Side-chain replacements in a minibinder against a YqcC-like protein

The binder covered a mixed surface of helices and loops on its target, a YqcC-like domain-containing protein from Gammaproteobacteria. Prolines, methionines and aromatic residues gave this surface nonpolar patches, interspersed with polar and charged side chains.

Target sequence: MSTKHQQLPLLLNALTTALRASNLWQIEQPSTSALASRQPFCIDTLSFAQWLQFIFIEKMQEMLKKNLALPTQISLCPMAEEAFKEKGNTAAELINVIADIDELLSGKREQHLYVR

Starting binder, 87 residues: MRERVLEILREFAREDPELVEFARKYFGKKPDGERLLKSFLKALIMGAELGGPSREYYERLKELFRRNGVEYDVDEVPKYFKEVLEE

This is the structural model for those sequences.
Amino acid sequence: MSTKHQQLPLLLNALTTALRASNLWQIEQPSTSALASRQPFCIDTLSFAQWLQFIFIEKMQEMLKKNLALPTQISLCPMAEEAFKEKGNTAAELINVIADIDELLSGKREQHLYVR
Amino acid sequence: MRERVLEILREFAREDPELVEFARKYFGKKPDGERLLKSFLKALIMGAELGGPSREYYERLKELFRRNGVEYDVDEVPKYFKEVLEE
């Protein structure tokens, strides 16, 4: 099991915690049609927080469970910074966790806000 | 190389107007637009890696680059894509 496969579960747990702490975790699942959007990030049907919760986390957990290769071309932090800009410092930990995921998987960290 | 990439992206924009219109809507006038476009275009690659419904956009874009003898470089393409969106 690779270092990425060992570390990503910890970061996905931190992401879940950060989404809940930012009041961005929701109980109700989006519609099947919203989840089936053909656009990147489901940008036409989901908020970025919904995409993280219902698409990204779910898919990453599936890849880990099946011991499949993880994505390497990932840069979520710019989208997160734009999507959560109105949250201010409340989203700081969320932004940092997302940037940690980008760095783990891609080796790159494109973070402008709340840099530790 | 710049002009070849721009021509490829213009062809893509003509053939896939829906994706390009969303990119223009969400990123076309943003101060951080190039960085956001890179994130958006990387999501196409990630979608293809994961077998998602946006996979066809990436496959078609990559084929356009291949047919023109140009390797697709997701780290360089966003600035040219932004130019095309602003046309």

Binder helix 3 supplied most of the contacts, reaching target residues from P40 and F41 to M63, P78 and E110. Helices 2 and 4 lay against the target loop spanning R38 to D44. All structures and effects were computed, so every verdict came from a prediction and none from an assay. Each round altered the parent, meaning the best design so far, and replacements were carried forward only where stated.

Round 1 combined M46→Y and E56→D. In helix 3, M46 had nestled against target W51, P71 and I74, while E56 in helix 4 had formed a salt bridge with target R38. Scoring the pair suggested far poorer binding. The tyrosine exchanged target P71 for F41, and the aspartate scarcely reached R38. A rigid ring may have fitted poorly, and the shorter acid may have cost a useful charge pair.

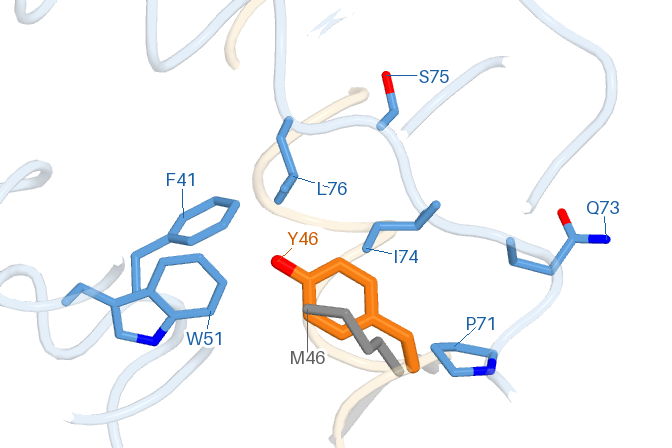
M46→Y near target F41, W51, P71 and I74, with the old side chain gray, the new one orange and target residues blue. The close-ups each come from a single predicted structure, whose polar contacts are dashed; a bond that most other predictions lack is treated as absent in the text.

Round 2 made A43→L and L50→M in helix 3. A43 had touched target F41, and L50 had rested on target K59, M60 and M63. Next to the parent, the variant was predicted to bind worse. Methionine preserved the contacts at position 50, whereas L43 added target S75, L76 and M79. Some neighboring contacts with target I43 disappeared, so the larger residue at 43 may have acted as a wedge.

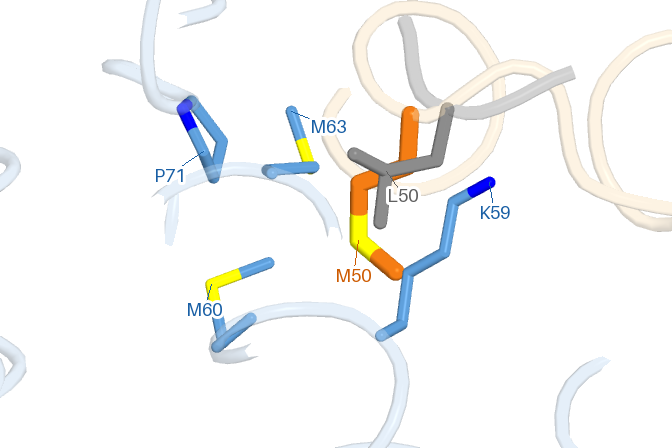
L50→M beside target K59, M60, M63 and P71.

Round 3 examined M46→Q and E49→N, two helix 3 positions that had shared target P71. Predicted binding was greatly diminished. Q46 left the nonpolar patch and only grazed target Q73, and N49 found no steady partner. A polar amide was probably a poor substitute for methionine, although the two effects were not separated.

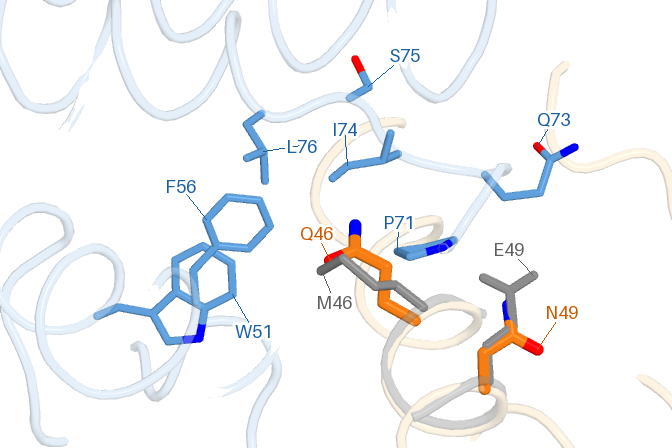
M46→Q and E49→N near target W51, P71, Q73 and I74.

Round 4 paired L44→W in helix 3 with P53→E in helix 4. The old residues had leaned on target P40 and R38, respectively. The calculation suggested poorer binding. Both new residues kept those partners, but binder L19 lost target P40 and binder F27 lost target M79. The bulky tryptophan may have displaced helix 2.

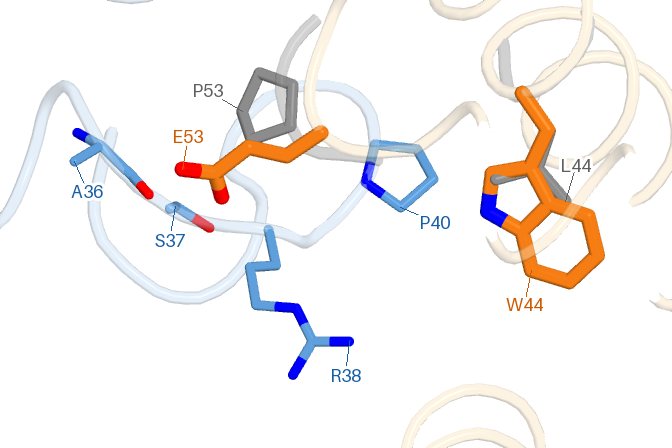
P53→E and L44→W with target S37, R38 and P40.

Round 5 introduced K42→P and L44→F in helix 3. K42 had sat near the like charge of target K108, and L44 against target P40. Compared with the parent, this variant was expected to bind far worse. It could not be placed reliably on the target. Proline lacks the amide hydrogen used in helical hydrogen bonds, making a disrupted helix plausible, though the larger phenylalanine could have contributed.

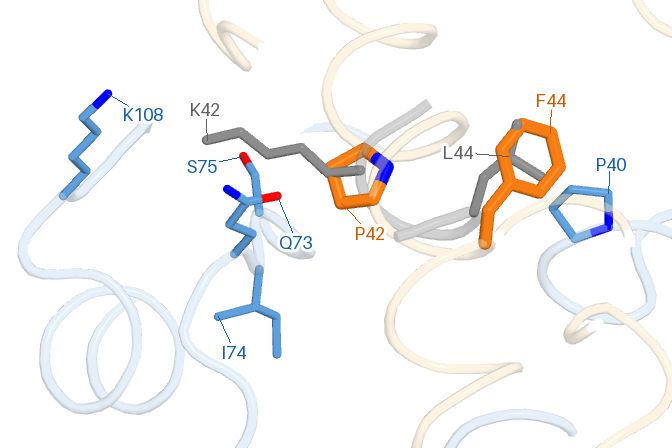
K42→P and L44→F with target P40, S75 and K108.

Round 6 tested R35→K and E49→Y, toward opposite ends of helix 3. R35 had touched target P78 and H112, formed a salt bridge with E81 and hydrogen-bonded to the E110 backbone. Binder E49 had met target P71. Modelled binding fell sharply, and no dependable arrangement of the complex emerged. Lysine kept the charge but perhaps could not replace the several interactions of arginine's broad guanidinium group. The tyrosine may also have been unfavorable.

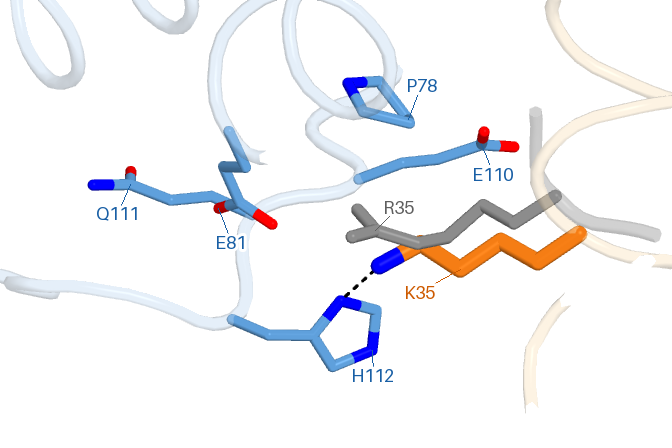
R35→K with target P78, E81, E110 and H112.

Round 7 made F22→H in helix 2 and K30→Q in the following loop. F22 had covered target Q39, I43 and D44, and K30 had formed a salt bridge with target E82. Scoring pointed to poorer binding. Histidine retained its neighbors and added a hydrogen bond to target Q39, but glutamine only brushed E82. The lost charge pair offered the more apparent explanation.

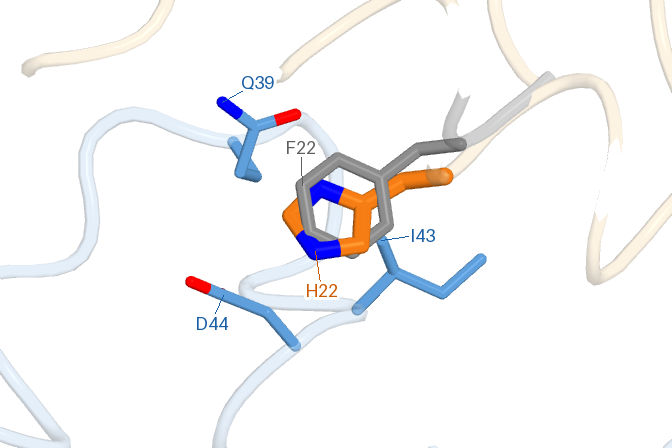
F22→H beside target Q39, I43 and D44.

Round 8 combined R35→E with K42→R. R35 had engaged the target around E81, while K42 had lain near target K108. Relative to the parent, predicted binding was far worse. The binder shifted, leaving E35 without a stable contact and R42 against target S75. Placing an acid near the target's E81 and E110 probably turned attraction into repulsion.

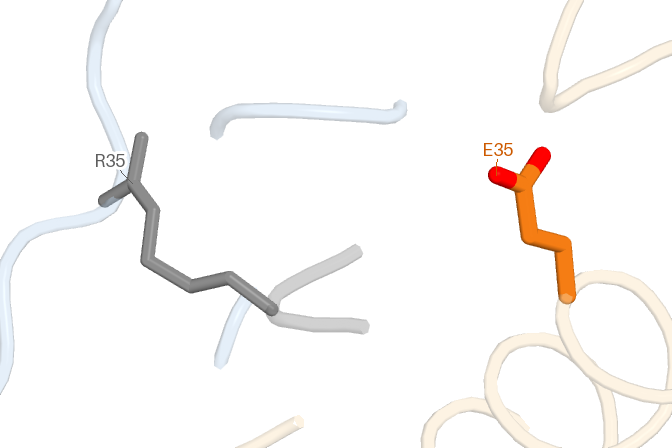
R35→E, with the parent superimposed on the variant's pose.

Round 9 examined K30→L and L36→N. K30 had paired with target E82, and L36 in helix 3 had lain across target P78, M79 and E82. Computed binding was greatly reduced. The variant's placement was too uncertain for new contacts to be read. Removing a salt bridge while making a nonpolar contact polar may have undermined this part of the interface.

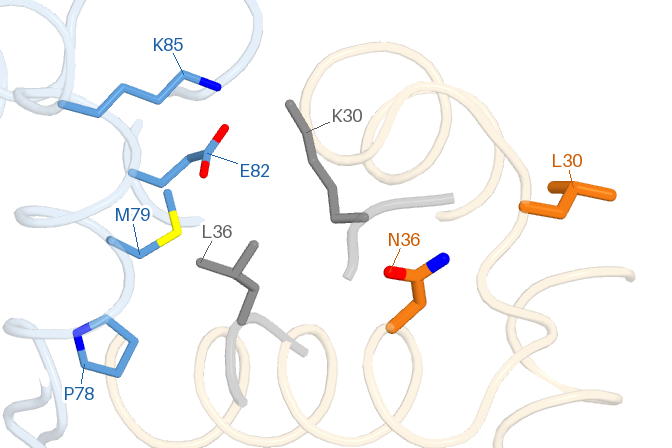
L36→N and K30→L, overlaid on the parent's pose, with target P78, M79, E82 and K85.

Round 10 introduced K42→Q and E49→F, at positions that had faced target K108 and P71, respectively. The prediction indicated far poorer binding. Q42 hydrogen-bonded to the target S75 backbone, and F49 spread over target M63, A69, L70 and P71. These gains did not explain the result. Binder M46 lost target P71, however, so the ring may have competed with existing packing.

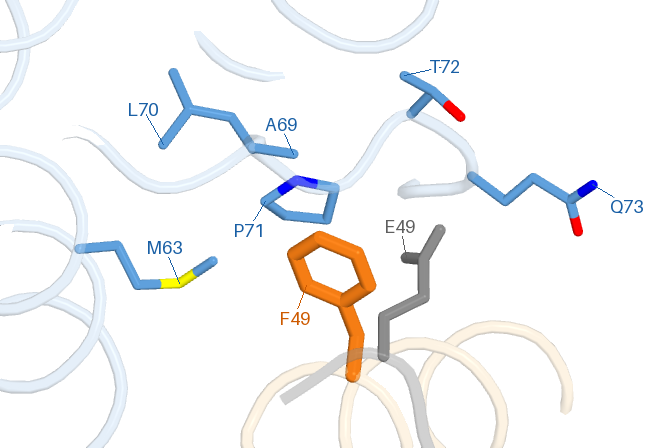
E49→F near target M63, A69, L70 and P71.

Round 11 paired L50→M with S54→T in helix 4. L50 had contacted target K59, M60 and M63, with a backbone hydrogen bond to K59, whereas S54 had only skirted target R38, Q39 and P40. Next to the parent, the variant was predicted to bind better, and it became the new parent. M50 kept leucine's interactions and reached target P71, while T54 settled on target Q39 and P40. Methionine's reach and threonine's extra methyl group plausibly filled small gaps, but neither was tested alone.

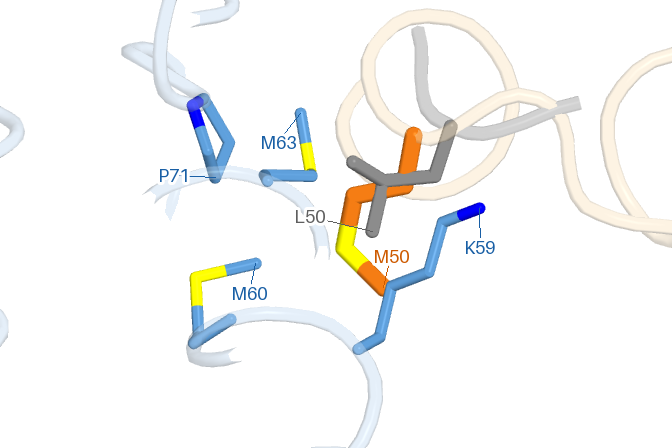
L50→M among target K59, M60, M63 and P71.

Round 12 tested R35→L and P53→Q. R35 had held target E81 and the E110 backbone, and P53 had touched target R38. Predicted binding was much diminished. Q53 gained a hydrogen bond to the target S37 backbone, but L35 made no lasting contact. As with lysine and glutamate, the loss of arginine's polar network was the likely cause.

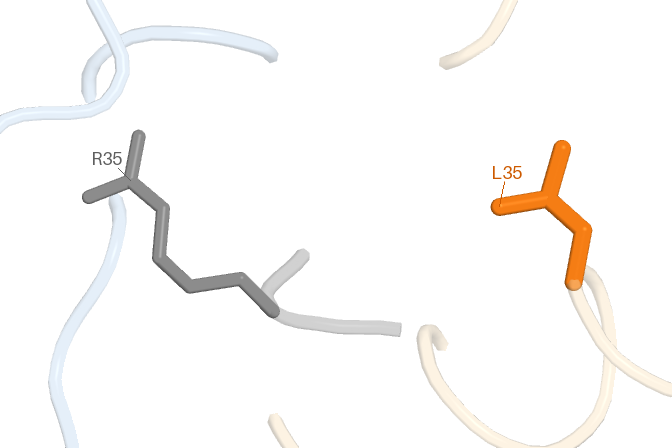
R35→L, with the parent overlaid on the variant's pose.

Round 13 made L36→A and Y57→Q. L36 had spanned target P78, M79 and E82, while Y57 in helix 4 had rested on target Q39 and hydrogen-bonded to it. Scoring these replacements suggested poorer binding. Alanine retained only target E82, and glutamine hardly met the target loop. Both smaller side chains probably left useful surface uncovered.

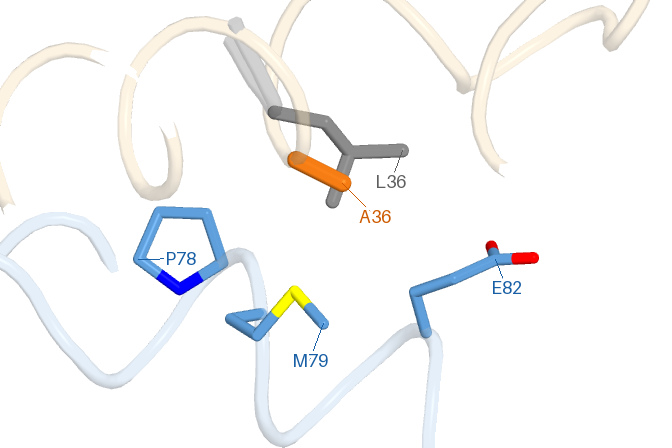
L36→A beside target P78, M79 and E82.

Round 14 combined V5→I in helix 1 with L44→I. V5 had made no steady contact with the target, and L44 had touched target P40. Against the parent, this variant was expected to bind better, and both replacements were carried forward. I5 still had no target partner and I44 still met P40, so the contacts did not explain the gain. A subtle change in the binder's own packing was one possibility.

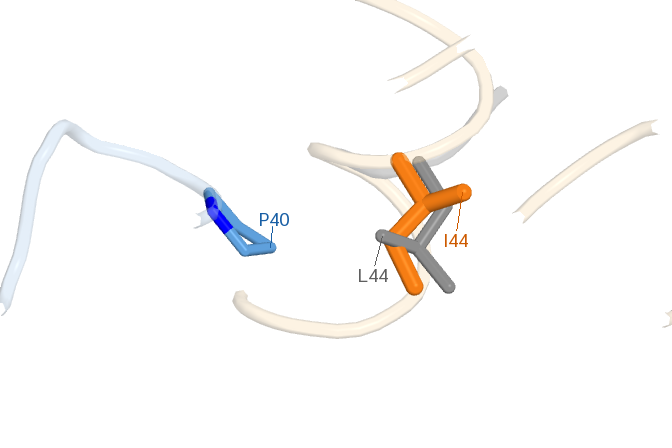
L44→I next to target P40.

Round 15 examined E18→D in helix 2 and A43→Q. E18 had lain near the like charge of target D44, and A43 against target F41. Modelled binding was diminished. D18 only grazed target Q39, while Q43 contacted target P40, F41 and W51 and hydrogen-bonded to the F41 backbone. As with leucine, added contacts at 43 accompanied a poorer prediction, suggesting limited room there.

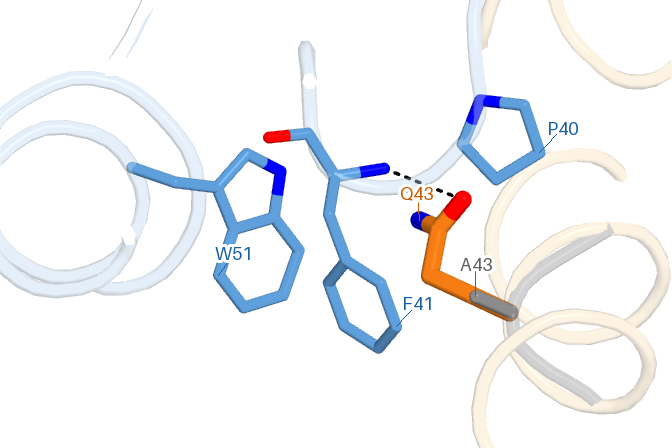
A43→Q with target P40, F41 and W51.

Round 16 introduced F22→N and, in helix 3, K38→R. F22 had covered target Q39, I43 and D44, and K38 had formed a salt bridge with target E110. The calculation suggested essentially unchanged binding. N22 kept target I43 and hydrogen-bonded to Q39, while the new arginine scarcely reached E110. The added bond may have offset the losses, or those contacts may have mattered little.

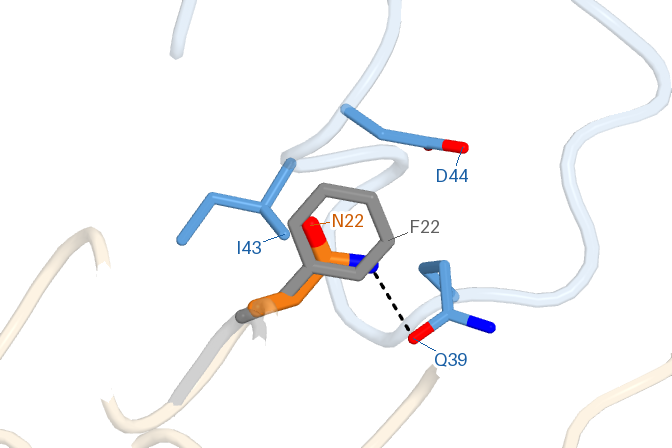
F22→N beside target Q39, I43 and D44.

Round 17 paired F40→V in helix 3 with Y57→Q. F40 had pressed on target P40 and I43, and Y57 on target Q39. Compared with the parent, the variant was predicted to bind far worse. Valine had no steady partner, glutamine only skimmed the loop, and the contacts of helix 2 rearranged. Removing both rings probably loosened the hold on this loop, though their shares could not be separated.

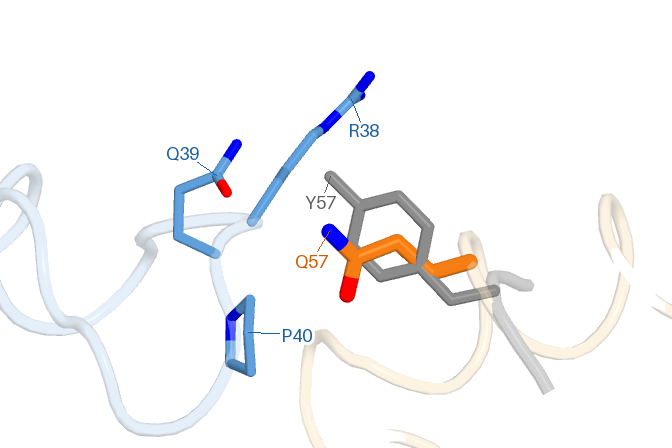
Y57→Q near target R38, Q39 and P40.

Round 18 tested K38→R and K42→Y. The two lysines had been paired with target E110 and close to target K108, respectively. Predicted binding was largely unaffected. The arginine kept the salt bridge but approached target K108, and the tyrosine lay along target Q73, I74 and S75. The added packing may have been balanced by charge repulsion and by binder L36 losing target M79.

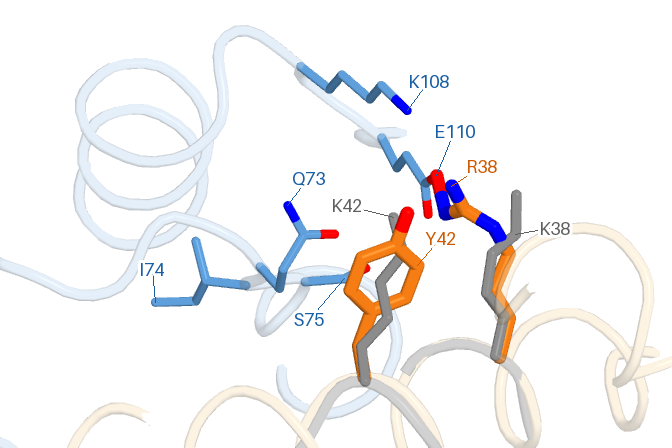
K42→Y and K38→R with target Q73, I74, S75, K108 and E110.

Round 19 made F27→M in helix 2 together with K38→R. F27 had contacted target I43 and M79, and K38 had paired with target E110. Scoring suggested about the same binding as the parent. Arginine preserved the salt bridge, while methionine only brushed the ring's former partners, implying that close packing at 27 was not essential.

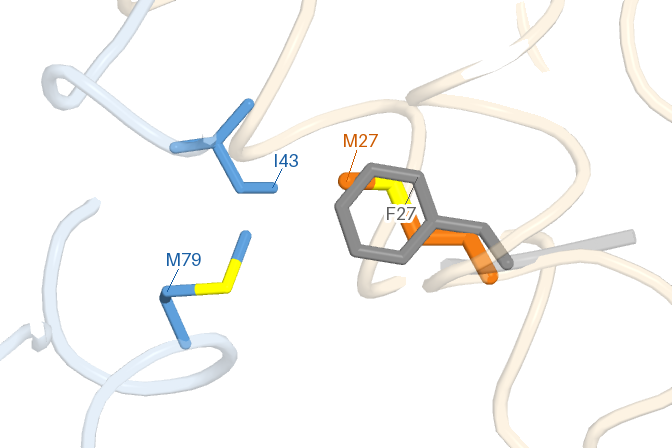
F27→M beside target I43 and M79.

The best design overall came from round 14 and carried V5→I, L44→I, L50→M and S54→T. It was predicted to bind better than the starting design, and its interface was modelled with confidence.

Final binder: MRERILEILREFAREDPELVEFARKYFGKKPDGERLLKSFLKAIIMGAEMGGPTREYYERLKELFRRNGVEYDVDEVPKYFKEVLEE

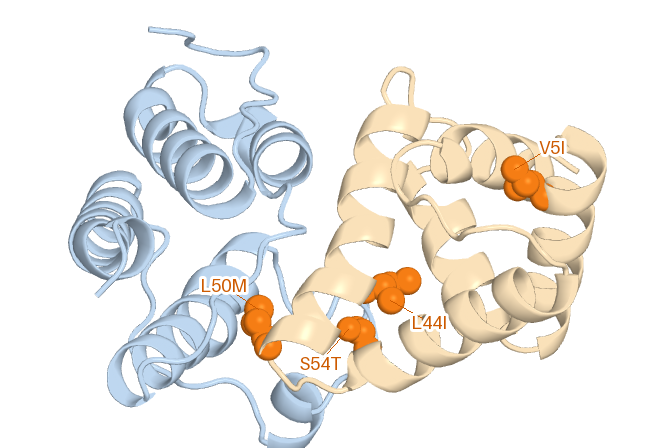
The final complex, with the target pale blue, the binder pale orange and side chains that differ from the start as orange spheres.

Because replacements came in pairs, preferences at single positions remained inferences. The predictions favored an intact helix 3 with arginine at 35 to engage target E81 and the E110 backbone. They also favored nonpolar side chains of matching size: leucine at 36 against target P78 and M79, phenylalanine at 40 and isoleucine at 44 against target P40, a small alanine at 43 against target F41, and flexible methionines at 46 and 50 over target W51, M60, M63 and P71.

Around this core, the favored binder kept salt bridges from K30 to target E82 and from E56 to target R38, with T54 and Y57 on the same target loop as R38. It also kept E49, which in the final model hydrogen-bonded to target T72 and the Q73 backbone. Binder positions 22, 27, 38 and 42 accepted some replacements without predicted gain. The predictions argued against proline within helix 3, extra bulk at 43, aromatic rings at 44, 46 or 49, smaller or more polar residues at 36, 40, 46 or 57, and giving up the arginine at 35.